# Designing a minibinder for an arginine-rich face of a DUF4258 protein

A surface crowded with arginine and lysine poses a chemical problem: its charges are comfortable in water, and a binder that covers them must replace the solvation it takes away. The target here was such a surface on a bacterial DUF4258 domain-containing protein, and the binder was a helical protein of 94 residues. All structures and outcomes below were computed, and none were measured.

Target sequence: MTTTRYFDEQVLRKRPYLTIDLCLGVIAKPVRTEIRDDGRVRHLGTVTLPNEDRPRILRVVTLEDRTTIHNAFVDRTFREDAP

Starting binder: MSEKEFKKFYKFVEENYDVSEVIINLIKRGDLDLARRFLELLDEDKRTEFMAAIFEKFGVEGLIKVLNILKDNEEAFEKFLKIAIKIVENALSQ

This is the structural model for those sequences.
């Protein structure tokens, strides 16, 4: 398992709800996967955040190897069955 | 500052700082032209990340403020508008 310097130094510091385990769970069982033009991969999946009882969609962005985590955030735009 | 020079400056900021917070601070200070230039360079992930942060902190009024900053750039305006619509639709469904 690997992460980028950006993930370690910026993303994890500014988003205390994130753990590597949450991101790995999304990568392992995404509800949606998209390949960016630059080869990075978006993985969207359902998570339950600490101190919340409703599920959220987490977007985890990896490098093209689909394993090196670069970014992650709560994706307020995605609905699994939206039109 | 030329577009080439600004893109280099943007990459420096993106690699070293939280670009969403930089843009929010620019808007708060009234530096709207500079905020617009940053907004125009965000990729889709960063646009989604940014608008979600704006909605969380400022609600619908914040989304409208960002759209107004972009009103003269049709391409950027449409990209951010689509995100804003999805955020509001998602919020209404909860």
């Amino acid at each position: 398992m690997t992460t980028t310097r950006y993930f370690d130094e910026q993303v994890l510091r500014k988003r205390p709800y994130l753990t590597i385990d949450l991101c790995l769970g999304v990568i392992a069982k995404p509800v949606r996967t998209e390949i960016r033009d630059d080869g990075r991969v978006r993985h969207l999946g359902t998570v339950t955040l600490p101190n919340e009882d409703r599920p959220r969609i987490l977007r985890v962005v990896t490098l093209e190897d689909r394993t090196t985590i670069h970014n992650a955030f709560v994706d307020r735009t995605f609905r699994e069955d939206a039109p | 500052m030329s577009e080439k020079e600004f893109k280099k400056f943007y990459k420096f900021v993106e690699e070293n700082y939280d670009v969403s917070e930089v843009i929010i601070n620019l808007i708060k200070r009234g530096d709207l032209d500079l905020a617009r230039r940053f907004l125009e360079l965000l990729d889709e992930d960063k646009r989604t990340e940014f608008m979600a942060a704006i909605f969380e902190k400022f609600g619908v009024e914040g989304l409208i403020k960002v759209l107004n900053i972009l009103k003269d750039n049709e391409e950027a305006f449409e990209k951010f508008l689509k995100i804003a619509i999805k955020i509001v639709e998602n919020a209404l469904s909860q």

The binder's fourth helix lay across the target's strands, with support from the sixth helix and the loop after the first. Each mutant was made from the current lead, initially the starting binder, and compared with it. Changed residues always belong to the binder.

## 1. D43->E/D45->S/A52->K

This mutant was predicted to be strongly deleterious. In the current lead, loop residue D43 paired with target R36, while D45 in helix 4 formed salt bridges with target R36, R42 and R59. Serine removed that central charge, and lysine added a positive one beside target R76. Either could have hurt, but the mutant could not be placed reliably on the target.

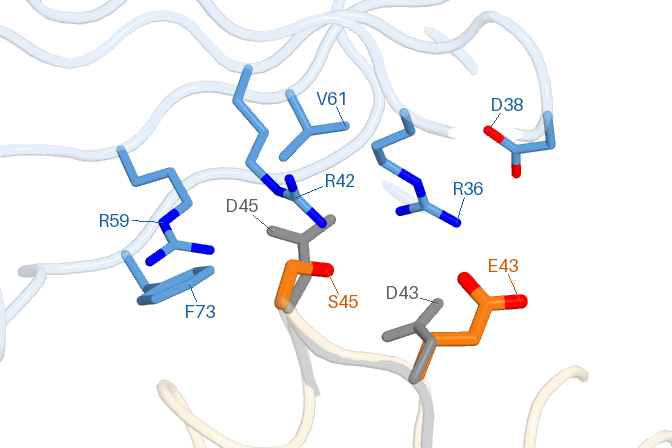
D45->S and D43->E overlaid on the earlier pose near target R36, R42 and R59, with old side chains gray, new ones orange and target residues blue. Only one of the repeated predictions is pictured each time, with dashes for its possible hydrogen bonds; the text follows the consensus of the predictions, so the two can differ.

## 2. E44->D/K46->H/E49->Q

These helix 4 changes were expected to reduce affinity sharply. E44 had paired with target R42 and R59, and K46 had hydrogen-bonded to target Y6. E49 had bridged target K14 and R15, rested against F73 and hydrogen-bonded to N71. Glutamine cannot form salt bridges, but with the new pose uncertain, no single change could be blamed.

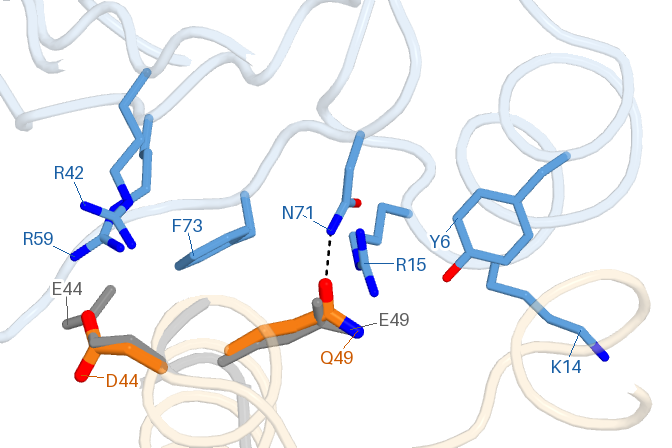
E49->Q and E44->D with target K14, R15, R42, R59, N71 and F73.

## 3. E44->Q/S93->Y/Q94->F

Weaker binding was predicted for this combination, and no dependable pose emerged. It neutralized E44 beside target R42 and R59 and put aromatic rings at the C-terminus, where S93 had grazed target R79 and Q94 had hydrogen-bonded to target R54.

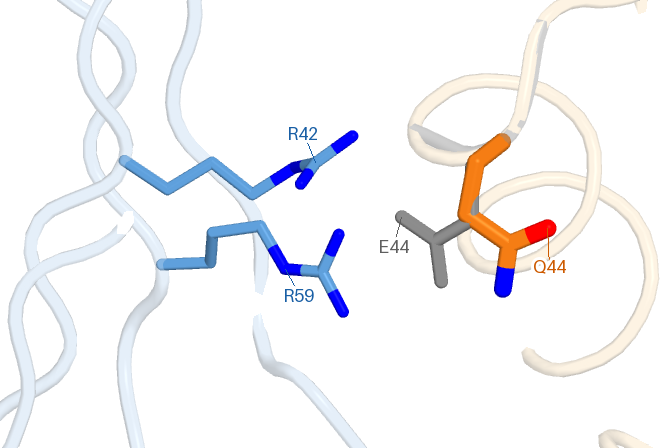
E44->Q overlaid on the earlier pose, with target R42 and R59.

## 4. Q94->W

Tryptophan at the last position was predicted to be neutral. The hydrogen bond to target R54 disappeared, and the ring found no lasting partner. That bond probably contributed little, as is common at a mobile, solvated chain end.

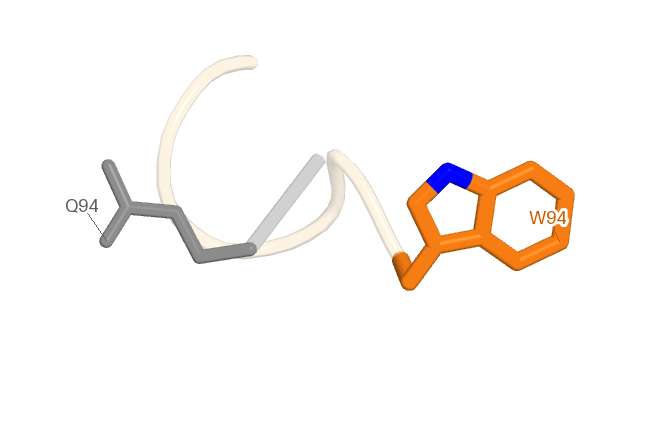
Q94->W with the old binder overlaid on the new pose and no target residue close enough to draw.

## 5. E44->V/E56->Q/Q94->R

The complex was predicted to be greatly destabilized by this set. It removed the carboxylates that had paired with target R42 and R59 (E44) and R76 (E56), and added a positive charge near target R54. Poorer charge complementarity was a plausible cause, though the new contacts could not be established.

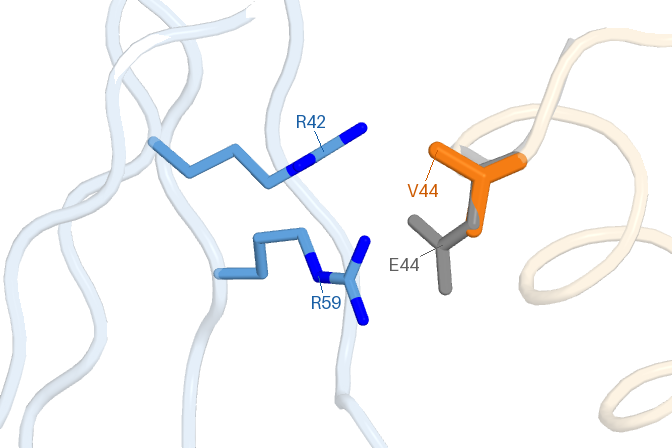
E44->V overlaid on the earlier pose beside target R42 and R59.

## 6. E44->D

On its own, this shortening was computed to be unfavorable. Aspartate kept the charge but had less reach toward target R42 and R59, and it also suits helices less well than glutamate. The pose was too uncertain to separate these explanations.

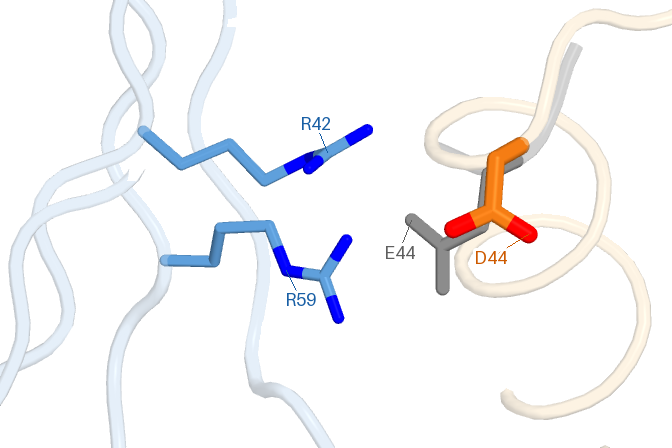
E44->D next to target R42 and R59.

## 7. D45->Q

This single change was predicted to weaken binding greatly, and it left no trustworthy pose. D45 had sat amid target R36, R42 and R59. A carboxylate can offset the repulsion among clustered arginines, which a longer, neutral amide probably could not do.

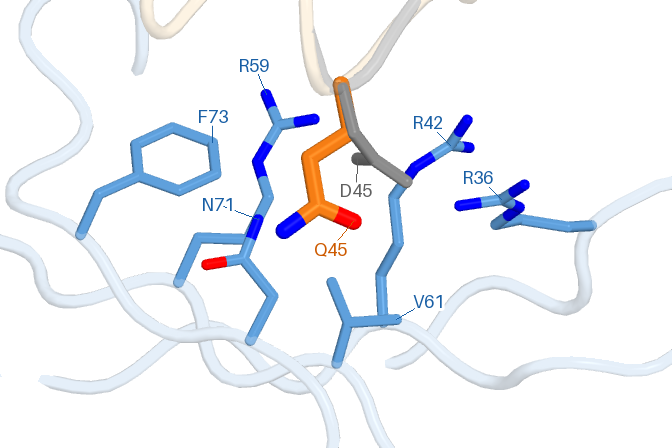
D45->Q overlaid on the earlier pose among target R36, R42 and R59.

## 8. Y17->S/D45->F/E56->Q

A large loss of affinity was expected here. Loop residue Y17 had only brushed target Q10, whereas D45 and E56 had made salt bridges, to the arginine cluster and target R76 respectively. The mutant's placement was unresolved. The result was consistent with a need for aspartate at 45, without isolating it.

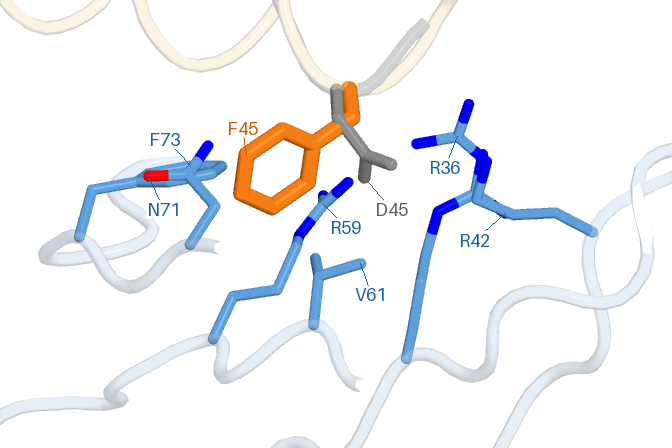
D45->F overlaid on the earlier pose, with target R36, R42, R59 and F73.

## 9. D18->N

Swapping this loop acid for its amide was computed to be highly unfavorable. D18 had lain against target K14 and formed a salt bridge with it. Asparagine presumably gave up that attraction while offering nothing in exchange, although no reliable structure was available to check this.

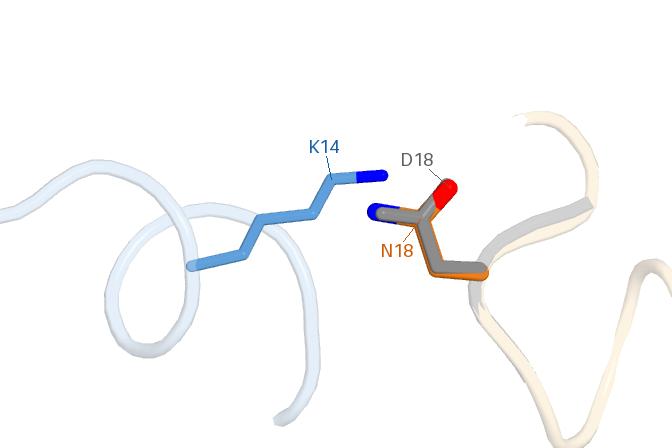
D18->N overlaid on the earlier pose beside target K14.

## 10. N90->L

This helix 6 change was expected to leave affinity about the same. N90 had hydrogen-bonded to the backbone of target R76 and touched R76 and R79. Leucine kept only the contact with R76, and its nonpolar surface may have offset the lost bond.

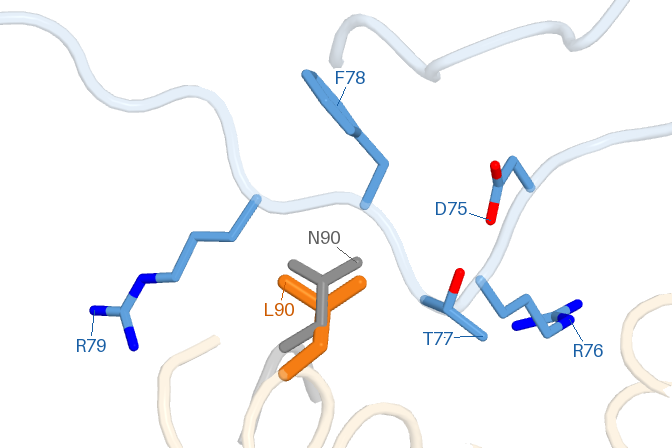
N90->L against the target loop from D75 to R79.

## 11. A53->D

Adding this acid to helix 4 was predicted to be beneficial. Alanine had made no persistent target contact, while aspartate formed salt bridges with target K14 and R15. The gain probably came from engaging nearby charges without giving up an existing interaction. This mutant became the current lead.

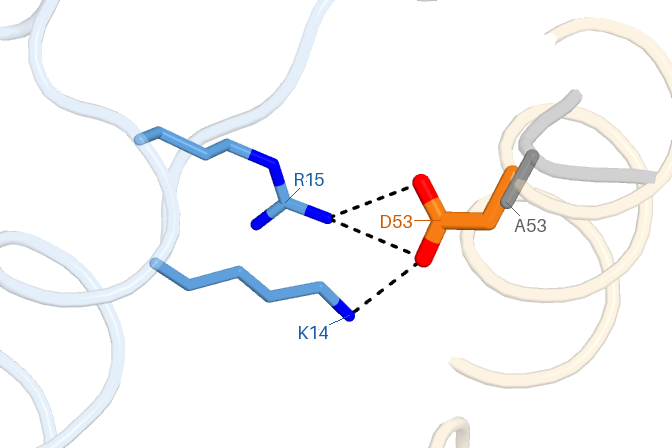
A53->D with target K14 and R15.

## 12. T48->Q/E49->V/A52->Q

These changes were predicted to destabilize the complex severely. In the middle of helix 4, T48 had rested on target R59 and F73, and A52 on target R76. Longer glutamines may have crowded those spots, while valine removed E49's bonds to target K14, R15 and N71. Without a credible pose, these remained inferences.

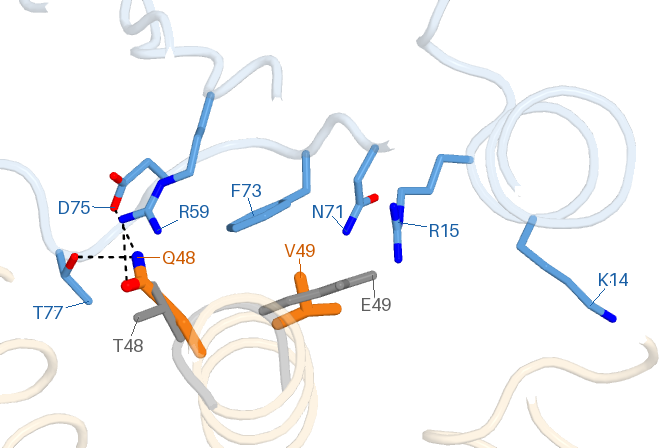
T48->Q and E49->V with target K14, R15, R59, N71, F73 and T77.

## 13. E56->L

Leucine at this helix 4 position was expected to reduce affinity. Both old and new side chains only skimmed target R76, so their direct contacts explained little. Binder I87 did lose its contact with R76, and removing a negative charge near a positive surface may also have mattered.

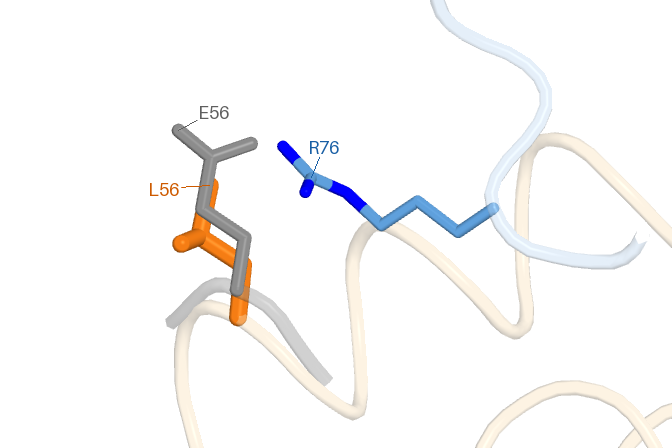
E56->L near target R76.

## 14. Y17->F/D18->L/T48->V

This mutant was predicted to bind much more tightly, and it replaced the current lead. F17 settled against target Q10, which tyrosine had scarcely reached. L18 gave up the salt bridge with target K14 but lay along K14 and R15, and its backbone hydrogen-bonded to Q10. V48 contacted target F73 and T77, where threonine had met R59 and F73.

Elsewhere, binder E21 gained contact with target K14, and binder F55 and E56 with target R76. The binder lost N16's backbone bond to Q10 and the salt bridges from D43 to R36 and E44 to R42.

Lysine and arginine have hydrocarbon stems, so leucine may have supplied packing that asparagine at 18 could not. None of these changes was tried alone, however, so the credit belonged to the set.

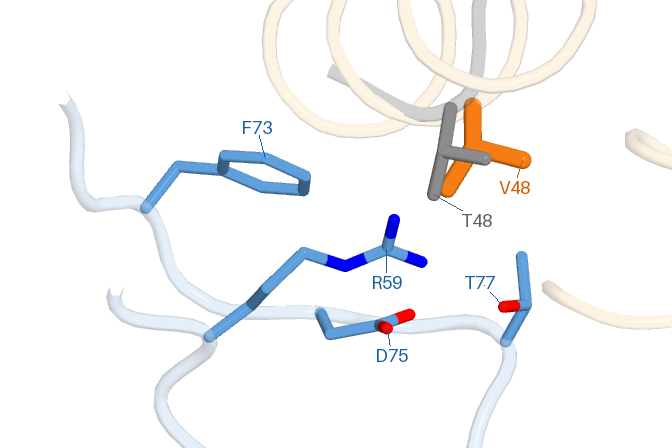
T48->V with target R59, F73, D75 and T77.

## 15. N16->F

This change in helix 1 was predicted to be deleterious. Asparagine had made glancing contact with target Y6 and Q10, and phenylalanine with Q10 alone. So small a difference did not explain the outcome.

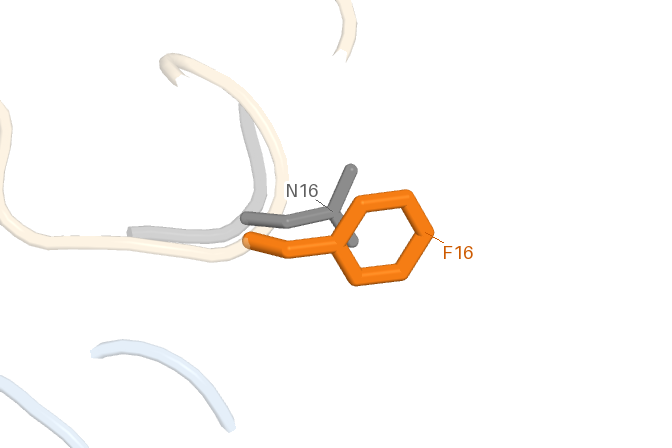
N16->F, with no target residue near enough to be drawn.

## 16. S93->A

Removing this hydroxyl from helix 6 was computed to be neutral. Serine and alanine both sat at the fringe of target R79, so there was apparently little to lose.

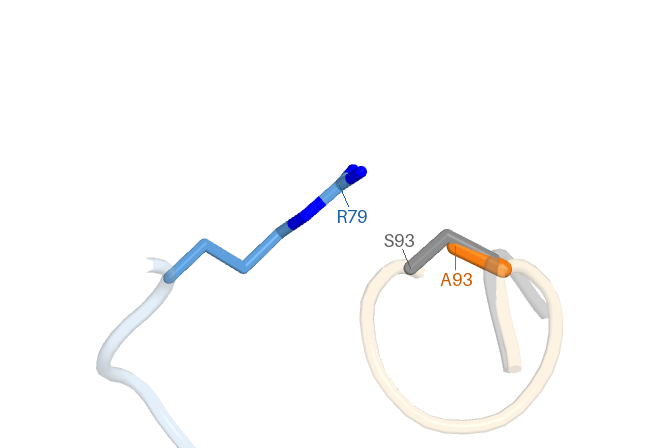
S93->A beside target R79.

## 17. A52->S

Serine here in helix 4 was expected to enhance affinity, and it was kept. It retained alanine's contact with target R76, reached target F73 and hydrogen-bonded to the R76 backbone, although binder E56 lost some packing against R76. A hydroxyl was probably small enough to fit while satisfying a backbone polar group.

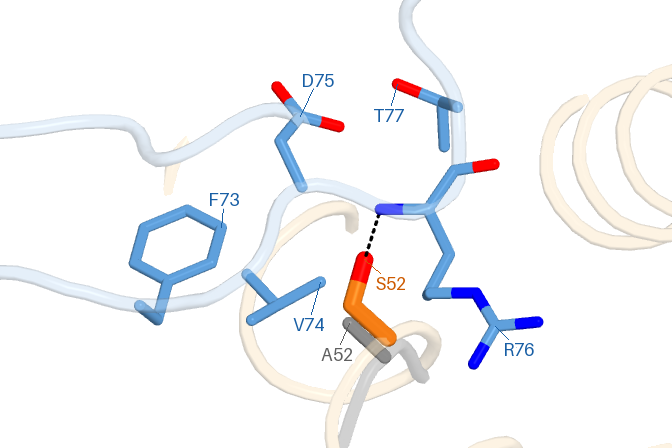
A52->S with target F73 through T77.

## What the predictions favored

The best design overall carried Y17->F/D18->L/T48->V/A52->S/A53->D. It was predicted to bind far more tightly than the starting binder, with a confidently modelled interface.

Final binder: MSEKEFKKFYKFVEENFLVSEVIINLIKRGDLDLARRFLELLDEDKRVEFMSDIFEKFGVEGLIKVLNILKDNEEAFEKFLKIAIKIVENALSQ

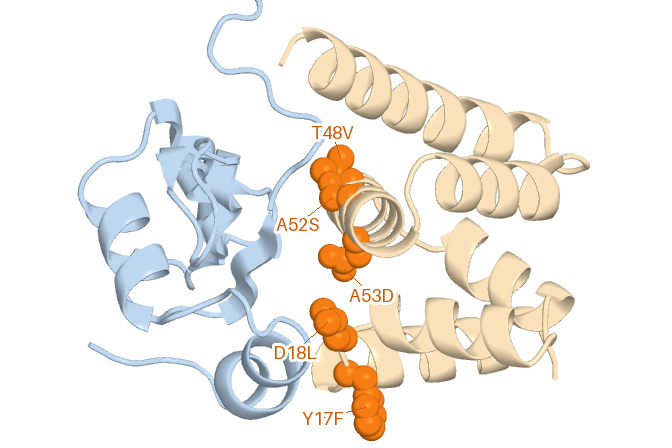
The final complex, with the target pale blue, the binder pale orange and side chains that differ from the start as orange spheres.

The predictions favored well-placed acids on helix 4: D45 among target R36, R42 and R59, E49 at R15 and N71, and D53 at R15. Glutamate was also preferred at 56, near target R56 and R76, despite nearby target E52. Every replacement of E44 fared worse in the starting background, although that residue was absent from the final interface.

Around these charges, the models favored close packing: V48 on target F73 and T77, a small hydrogen-bonding S52 at the R76 backbone, and F17 and L18 against target Q10, K14 and R15. The F17, L18 and V48 choices were supported only as a group. Binder F55, K86, I87 and N90 covered the target loop from R76 to R79, while positions 90, 93 and 94 tolerated the single changes tried.

The predictions argued against replacing D45 or placing asparagine at 18, phenylalanine at 16 or leucine at 56. Less directly, since these came only in combinations, they discouraged neutralizing E49 or putting long side chains at 48 and 52.